The target is a Bradyrhizobium protein containing an alkaline proteinase inhibitor/outer membrane lipoprotein Omp19 domain.

Target sequence: MAGTWSGAGSVTLDDGSSERIRCRATYHVGGPRMTMNLTCASDAYKFNLAADVQAEGSAVSGNWSESSRNVNGSLEGRGGGGNFQVVASAPGFNADISMRTSGNRQSVTIRADSQFRGANITLSK

Starting nanobody, numbered sequentially: QLQLVESGGGLVQAGGSMRLSCAASRNVEYDIMGWHRQAPGKQRELVAKILERGIIYADSVKGRFTISRDNTKNTVYLQMNSLKVEDTAVYYCAAAEIFGREPYWGQGTQVTVSS

This is the structural model for those sequences.
Amino acid sequence: MAGTWSGAGSVTLDDGSSERIRCRATYHVGGPRMTMNLTCASDAYKFNLAADVQAEGSAVSGNWSESSRNVNGSLEGRGGGGNFQVVASAPGFNADISMRTSGNRQSVTIRADSQFRGANITLSK
Amino acid sequence: QLQLVESGGGLVQAGGSMRLSCAASRNVEYDIMGWHRQAPGKQRELVAKILERGIIYADSVKGRFTISRDNTKNTVYLQMNSLKVEDTAVYYCAAAEIFGREPYWGQGTQVTVSS
């Protein structure tokens, strides 16, 4: 899982619009800790995301941020081996995130009940 | 919290021009900013919105109204030209945070276009 990944996907907003995005992710893994930096852009929007998570067994907890909009929040869920099922939370925001990693391919699915409604992203390294 | 304060409304003759301002209490560069209006007895309707990288206008105002933003002043503008009596409404500034559920609204400013 560690290393630099890139790919594309789509973002859906509450007005029904859908936009293509291109993303680049970097993962650093050290024992039970993982950090992620994820940059995604479309014609209308840019997102600069970071996460820092800790594992205890299959339990995962940590924090995330989006620096363009100064949003900071928490992560909780389960994961291991590059597969995660977590909830990302911040004031007024809640998202379910599923990540599946198989070899050099990763899929990320996000569902939220905010102006941002969801994303589907496929990454490879 | 985000506060929005509209200004610049008033009475104007048909064919005239008016500029509305919406001052935000923080940086709104990455928010979806917009102007909506509500005429008496009608539903609130979108007039214009400005995205991080794009602008959308309602068909009824295209070519006559221009939305713009000055991020150094945290202010969004609506330049209204060739005003018509049917443009009479309360105009509201709105801000939507991408990671928020509900938009923020200003208190509104009255625009009255007389013949």

All structures and binding outcomes here are computed predictions, not measurements.

The first mutant combines p.Glu52Lys, p.Arg53Gln, p.Phe99Tyr and p.Arg101Gln. Binder Glu52 and Arg101 form salt bridges with target Arg69 and Asp113, respectively, Arg53 hydrogen-bonds to the target backbone from Ser42 to Tyr45, and Phe99 sits among target Phe47, Val71, Phe93 and Phe116. The variant shows much poorer predicted binding. No reliable pose emerges to indicate which mutation matters, and the start remains the working design.

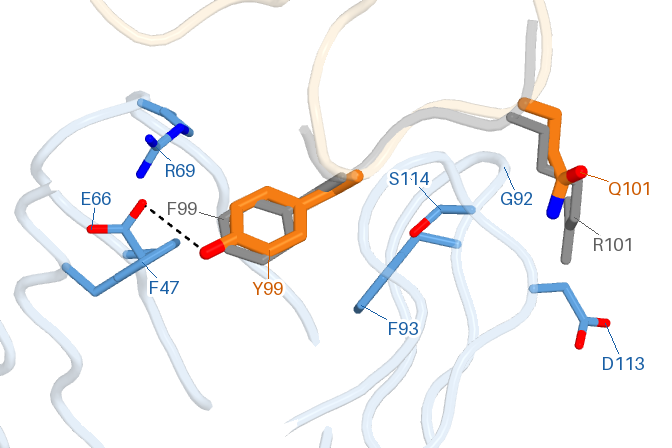
Mutations p.Phe99Tyr and p.Arg101Gln, with old side chains gray, new ones orange and target residues, including Phe47, Phe93 and Asp113, blue. Only one of the repeated predictions is pictured each time, with dashes for its possible hydrogen bonds; a bond that most other predictions lack is treated as absent in the text.

Next come p.Ile98Leu and p.Pro103Tyr in CDR3. Binder Ile98 lies against target Tyr45, Phe47 and Phe116, while Pro103 grazes target Gln115. The result is a large gain in computed affinity, and both mutations enter the working design. Leu98 keeps the aromatic contacts and trades a backbone hydrogen bond to target Ser114 for one to Gln115, which also meets binder Tyr103 and Ile32. A closer fit around Gln115 may explain the gain, though neither mutation is isolated.

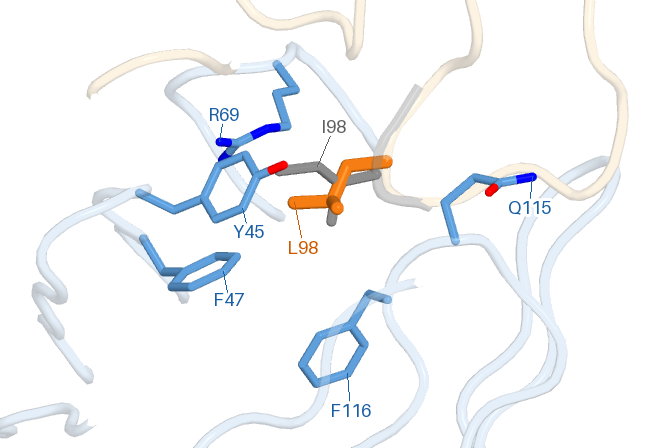
Mutation p.Ile98Leu beside target Tyr45, Phe47, Gln115 and Phe116.

Mutation p.Met33Val alters a CDR1 residue with no stable target contact. Affinity is estimated to be higher than that of the working design, so it is kept. Val33 makes no stable contact either, leaving the gain unexplained by the interface.

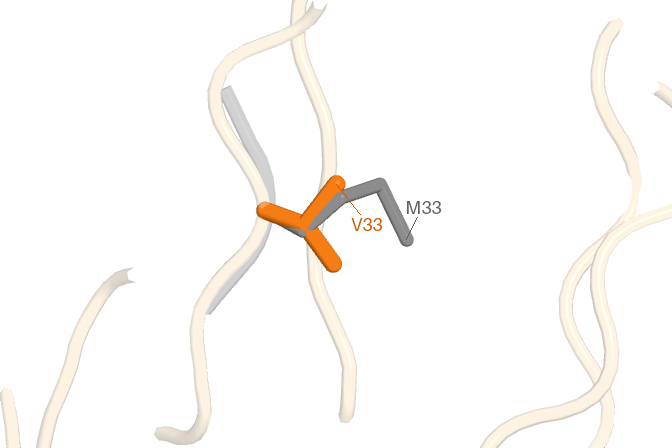
Mutation p.Met33Val, with no target residue near enough to draw.

The pair p.Ala96Thr and p.Phe99Ile changes an alanine resting on target Gln115 and the phenylalanine in the target's hydrophobic patch. The predicted consequence for complex formation is a large loss. Thr96 adds a hydrogen bond to Gln115, but Ile99 no longer reaches target Phe47 or Phe116, and binder Ile32 and Arg101 lose contacts with Gln115. The shorter, branched isoleucine probably underfills the patch, although threonine may contribute.

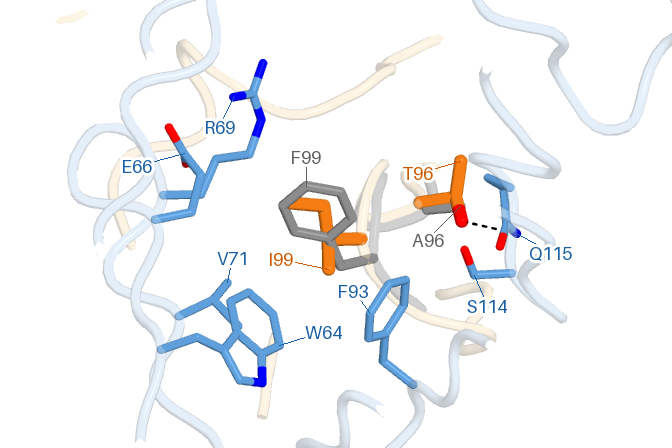
Mutations p.Phe99Ile and p.Ala96Thr near target Val71, Phe93 and Gln115.

Mutations p.Tyr30Ala and p.Gly100Asp replace a CDR1 ring lying on target Ser68 and Arg69 and a glycine whose backbone pairs with target Gln115. Carrying them, the binder is predicted to bind far worse than the working design. It cannot be placed reliably; lost ring packing and crowding at position 100 are both plausible causes.

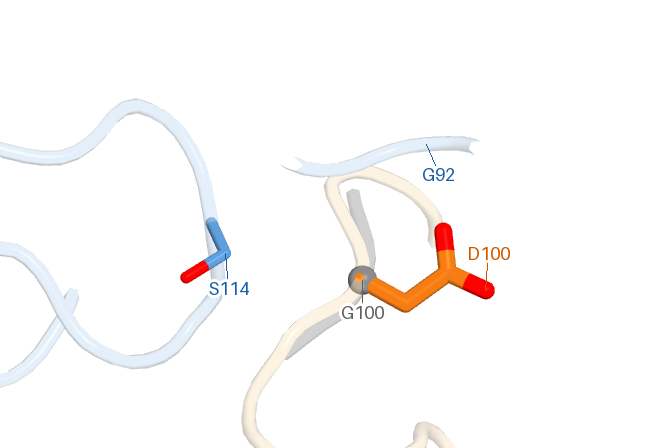
Mutation p.Gly100Asp near target Gly92 and Ser114.

The next mutant carries p.Phe99Trp and p.Gly100Val, at the hydrophobic patch and the adjacent backbone bond to target Gln115. With these, the binder is expected to hold the target much less firmly. Both residues keep their predecessors' partners, so the contacts do not explain the loss. Added bulk may strain the loop, since glycine allows backbone angles that valine disfavors.

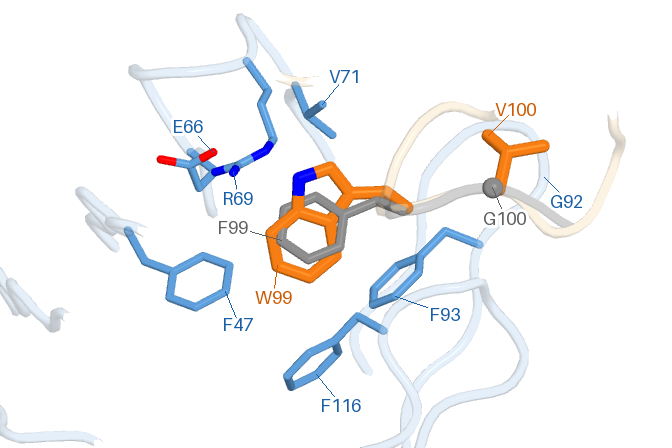
Mutations p.Phe99Trp and p.Gly100Val among target Phe47, Gly92, Phe93 and Phe116.

Mutation p.Arg53Gly removes a CDR2 side chain that hydrogen-bonds to the backbone of target Ser42 and Tyr45 and leans on Ala44 and Tyr45. This variant shows poorer modelled binding. Gly53 retains only the backbone pairing with Ala44, and binder Leu98 loses touch with Tyr45. The arginine likely helps secure this target loop.

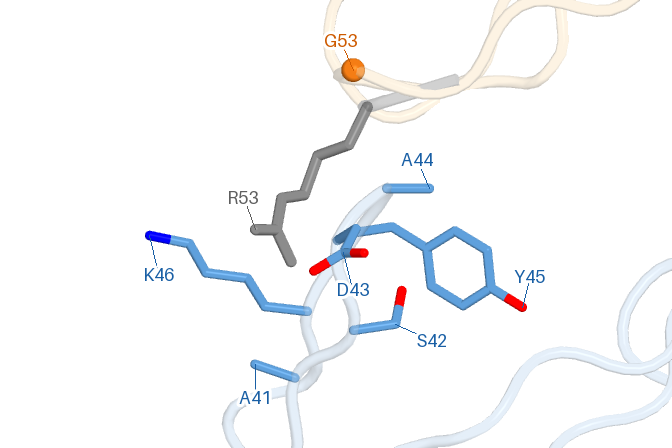
Mutation p.Arg53Gly along target residues Ala41 to Lys46.

Another mutant combines p.Tyr30Asp, p.Leu98Ile, p.Phe99Tyr and p.Gly100Ser. Binder Tyr30 contacts target Ser68 and Arg69, while binder residues 98 to 100 cover the hydrophobic patch and pair with the backbone of target Gln115 and Phe116. The computed result is a large loss in affinity. No dependable pose is found, though undoing Leu98 while disturbing Tyr30 and Gly100 could weaken neighboring contacts together.

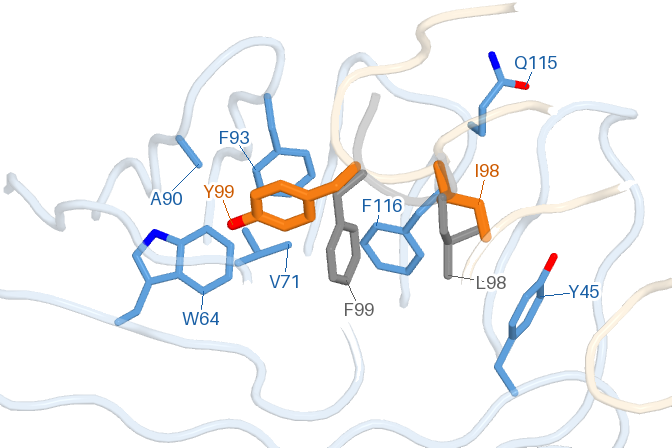
Mutations p.Phe99Tyr and p.Leu98Ile, overlaid on the earlier pose, near target Tyr45, Phe93 and Phe116.

Mutations p.Tyr30Gly, p.Arg53Gly, p.Glu97Asp and p.Gly100Ser come next. Binder Tyr30 rests on target Ser68 and Arg69, Arg53 grips the target loop around Ala44, Glu97 brushes target Gln115, and Gly100 bonds to its backbone. Affinity is estimated to be far below that of the working design. The pose is uncertain, but p.Arg53Gly is unfavorable alone and probably contributes.

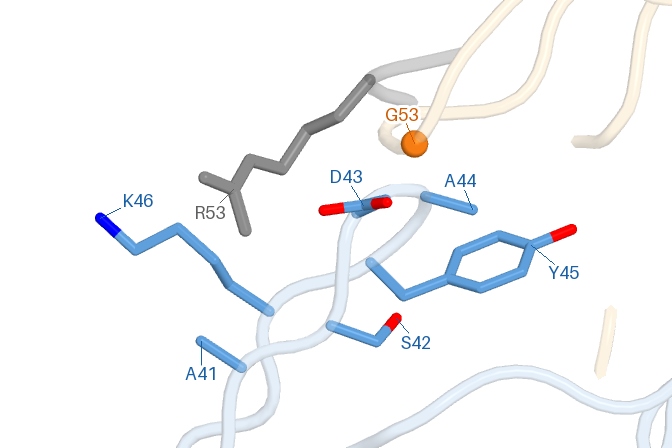
Mutation p.Arg53Gly, overlaid on the earlier pose, beside target Ala41 to Lys46.

The pair p.Phe99Met and p.Tyr103Gly replaces the rings that meet the hydrophobic patch and target Gln115. For complex formation, the prediction is a large loss. There is no trustworthy pose; flexible methionine may fill the patch less well, and glycine may loosen CDR3.

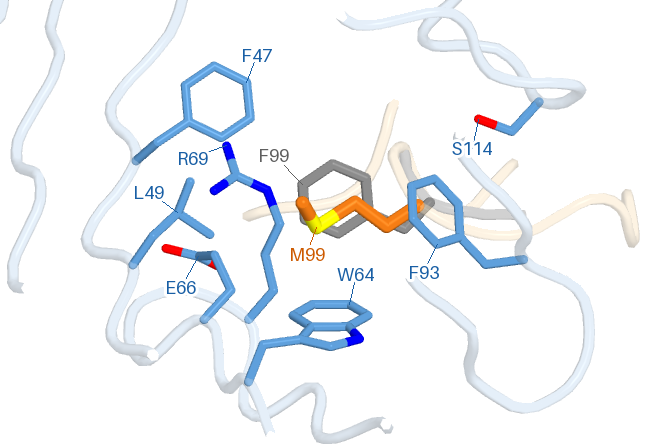
Mutation p.Phe99Met near target Phe47, Trp64 and Phe93.

Mutations p.Gly54Ala and p.Ile56Lys affect CDR2, where Gly54 skims target Asp43 and Ala44 and Ile56 just reaches target Asp15. Carrying both, the binder is predicted to bind like the working design, which stays unchanged. Ala54 meets target Tyr45 and Lys56 forms a salt bridge with Asp15. However, binder Lys49 loses its bridge to target Asp14, and binder Arg53 loses contacts with target Ser42 and Tyr45, so the changes may cancel.

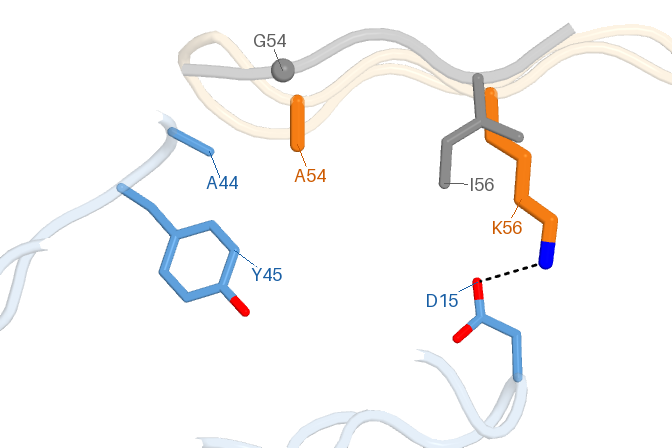
Mutations p.Gly54Ala and p.Ile56Lys beside target Asp15, Ala44 and Tyr45.

The following mutant combines p.Gly54Ala and p.Ile56Lys with p.Leu51Phe and p.Phe99Tyr. Binder Leu51 rests on target Tyr45, and Phe99 occupies the hydrophobic patch. The binder is expected to hold the target about as firmly, and nothing is adopted. Phe51 additionally reaches target Leu13 and Arg69, while Tyr99 hydrogen-bonds to target Glu66 but loses Phe47. Tyrosine thus seems tolerable in this company, perhaps because it preserves the six-membered ring.

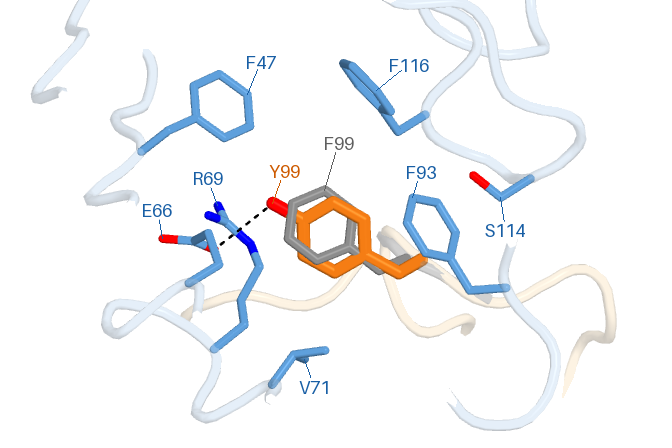
Mutation p.Phe99Tyr among target Phe47, Glu66, Phe93 and Phe116.

Mutations p.Ile32His and p.Arg53Ile replace an isoleucine touching target Asp14 and Gln115 and the arginine bonded to the target backbone around Ala44. The variant shows far poorer predicted binding. Its placement is unresolved, but an isoleucine side chain cannot supply arginine's hydrogen bonds, and the more polar histidine may also fit poorly.

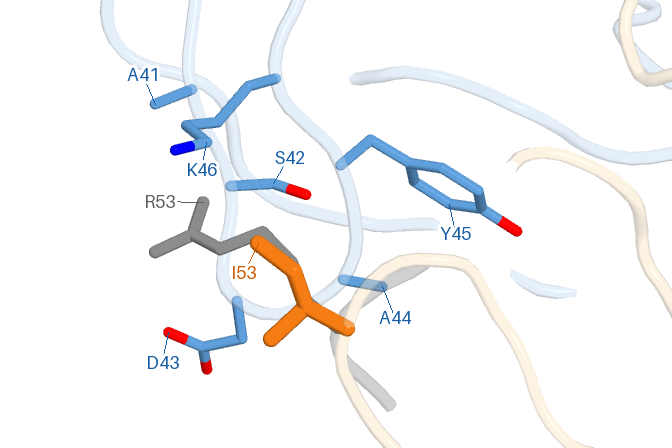
Mutation p.Arg53Ile along target Ala41 to Lys46.

Mutations p.Ala96Pro and p.Gly100Ala alter residues that meet target Gln115, through packing and a backbone bond respectively. Computed affinity falls steeply. No credible pose results; both substitutions restrict backbone freedom and could distort CDR3.

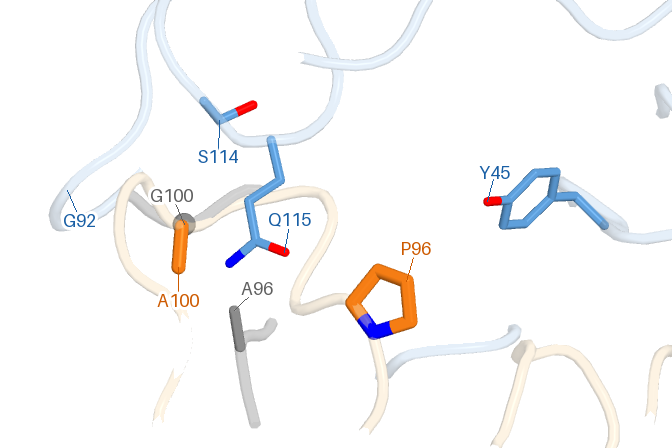
Mutations p.Gly100Ala and p.Ala96Pro near target Gly92, Ser114 and Gln115.

Next are p.Leu51Ile, p.Glu52Arg, p.Ile56Lys and p.Tyr103Gln. Binder Leu51 and Glu52 lie on target Tyr45, with Glu52 also bonding to target Arg69 and the Lys46 backbone. Binder Ile56 grazes target Asp15, and Tyr103 touches target Gln115. Affinity is estimated to be higher, and this mutant becomes the working design. Arg52 hydrogen-bonds to the backbone of target Ser42 and Asp43, binder Arg53 and Gly54 pair with the Asp43 backbone, and Ile51 adds contact with target Ala44. Lys56 and Gln103 make no lasting contact, so the rearranged CDR2 grip is the likeliest cause, though no single mutation can be credited.

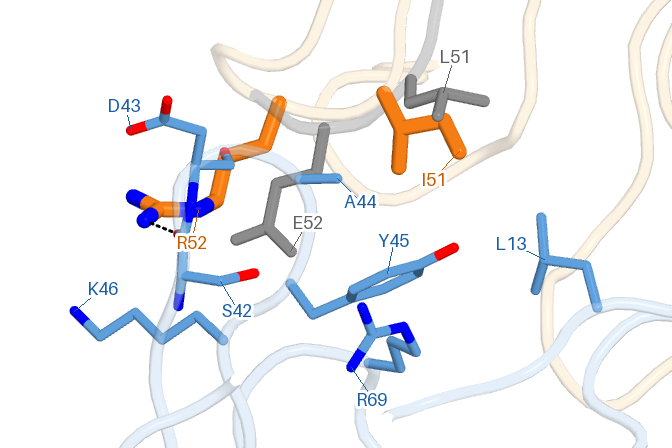
Mutations p.Glu52Arg and p.Leu51Ile near target Ser42 to Lys46 and Arg69.

Mutations p.Ile51Leu, p.Arg52Glu, p.Gly54Ala and p.Ile55Thr all fall in CDR2. Binder Ile51, Arg52 and Gly54 engage target Ser42 to Lys46, while Ile55 has no stable contact. The predicted effect on complex formation is a large loss. Glu52 regains its bridge to target Arg69 and binder Lys56 bridges to target Asp15, but the bonds to the target's Asp43 backbone disappear. The salt bridges apparently do not compensate, although Thr55 could also matter.

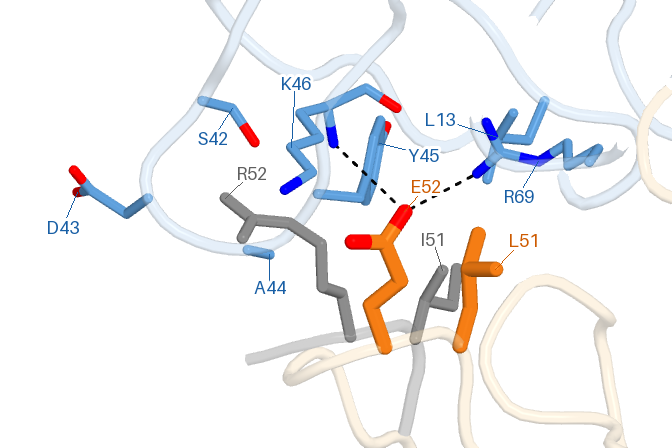
Mutations p.Arg52Glu and p.Ile51Leu near target Asp43, Tyr45 and Arg69.

The best design overall carries p.Met33Val, p.Leu51Ile, p.Glu52Arg, p.Ile56Lys, p.Ile98Leu and p.Pro103Gln. It has a confidently modelled interface and is predicted to bind far better than the start.

Final sequence: QLQLVESGGGLVQAGGSMRLSCAASRNVEYDIVGWHRQAPGKQRELVAKIIRRGIKYADSVKGRFTISRDNTKNTVYLQMNSLKVEDTAVYYCAAAELFGREQYWGQGTQVTVSS

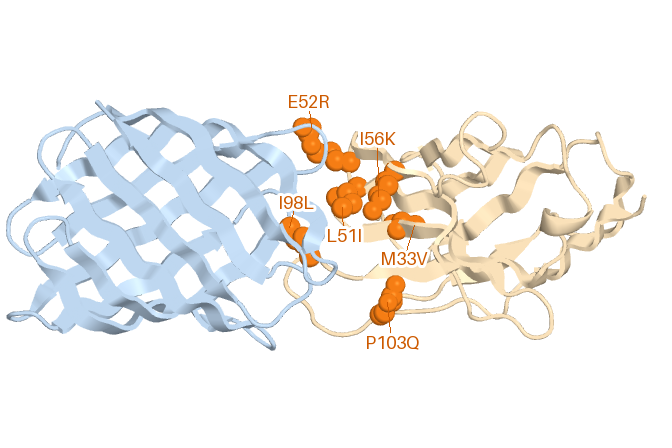
The final complex, with the target pale blue, the binder pale orange and side chains that differ from the start as orange spheres.

The predictions favor a binder whose CDR3 covers the target's hydrophobic patch and pairs with the backbone of target Gln115 and Phe116. That means leucine at binder position 98, a phenylalanine-sized ring at 99 and glycine at 100, with Arg101 facing target Asp113. In CDR2, they favor aliphatic Ile51 against target Ala44 and Tyr45, followed by Arg52, Arg53 and Gly54 hydrogen-bonding to the target backbone at Ser42 and Asp43. Binder Val33 is favored without making steady contact.

The predictions argue against stripping the side chain from binder position 53, and extra salt bridges bring no dependable benefit. Every mutant that replaces binder Tyr30, Ile32, Ala96 or Gly100, or puts isoleucine, methionine or tryptophan at 99, is predicted to bind far worse. Those changes are best avoided, although each is seen only alongside other mutations.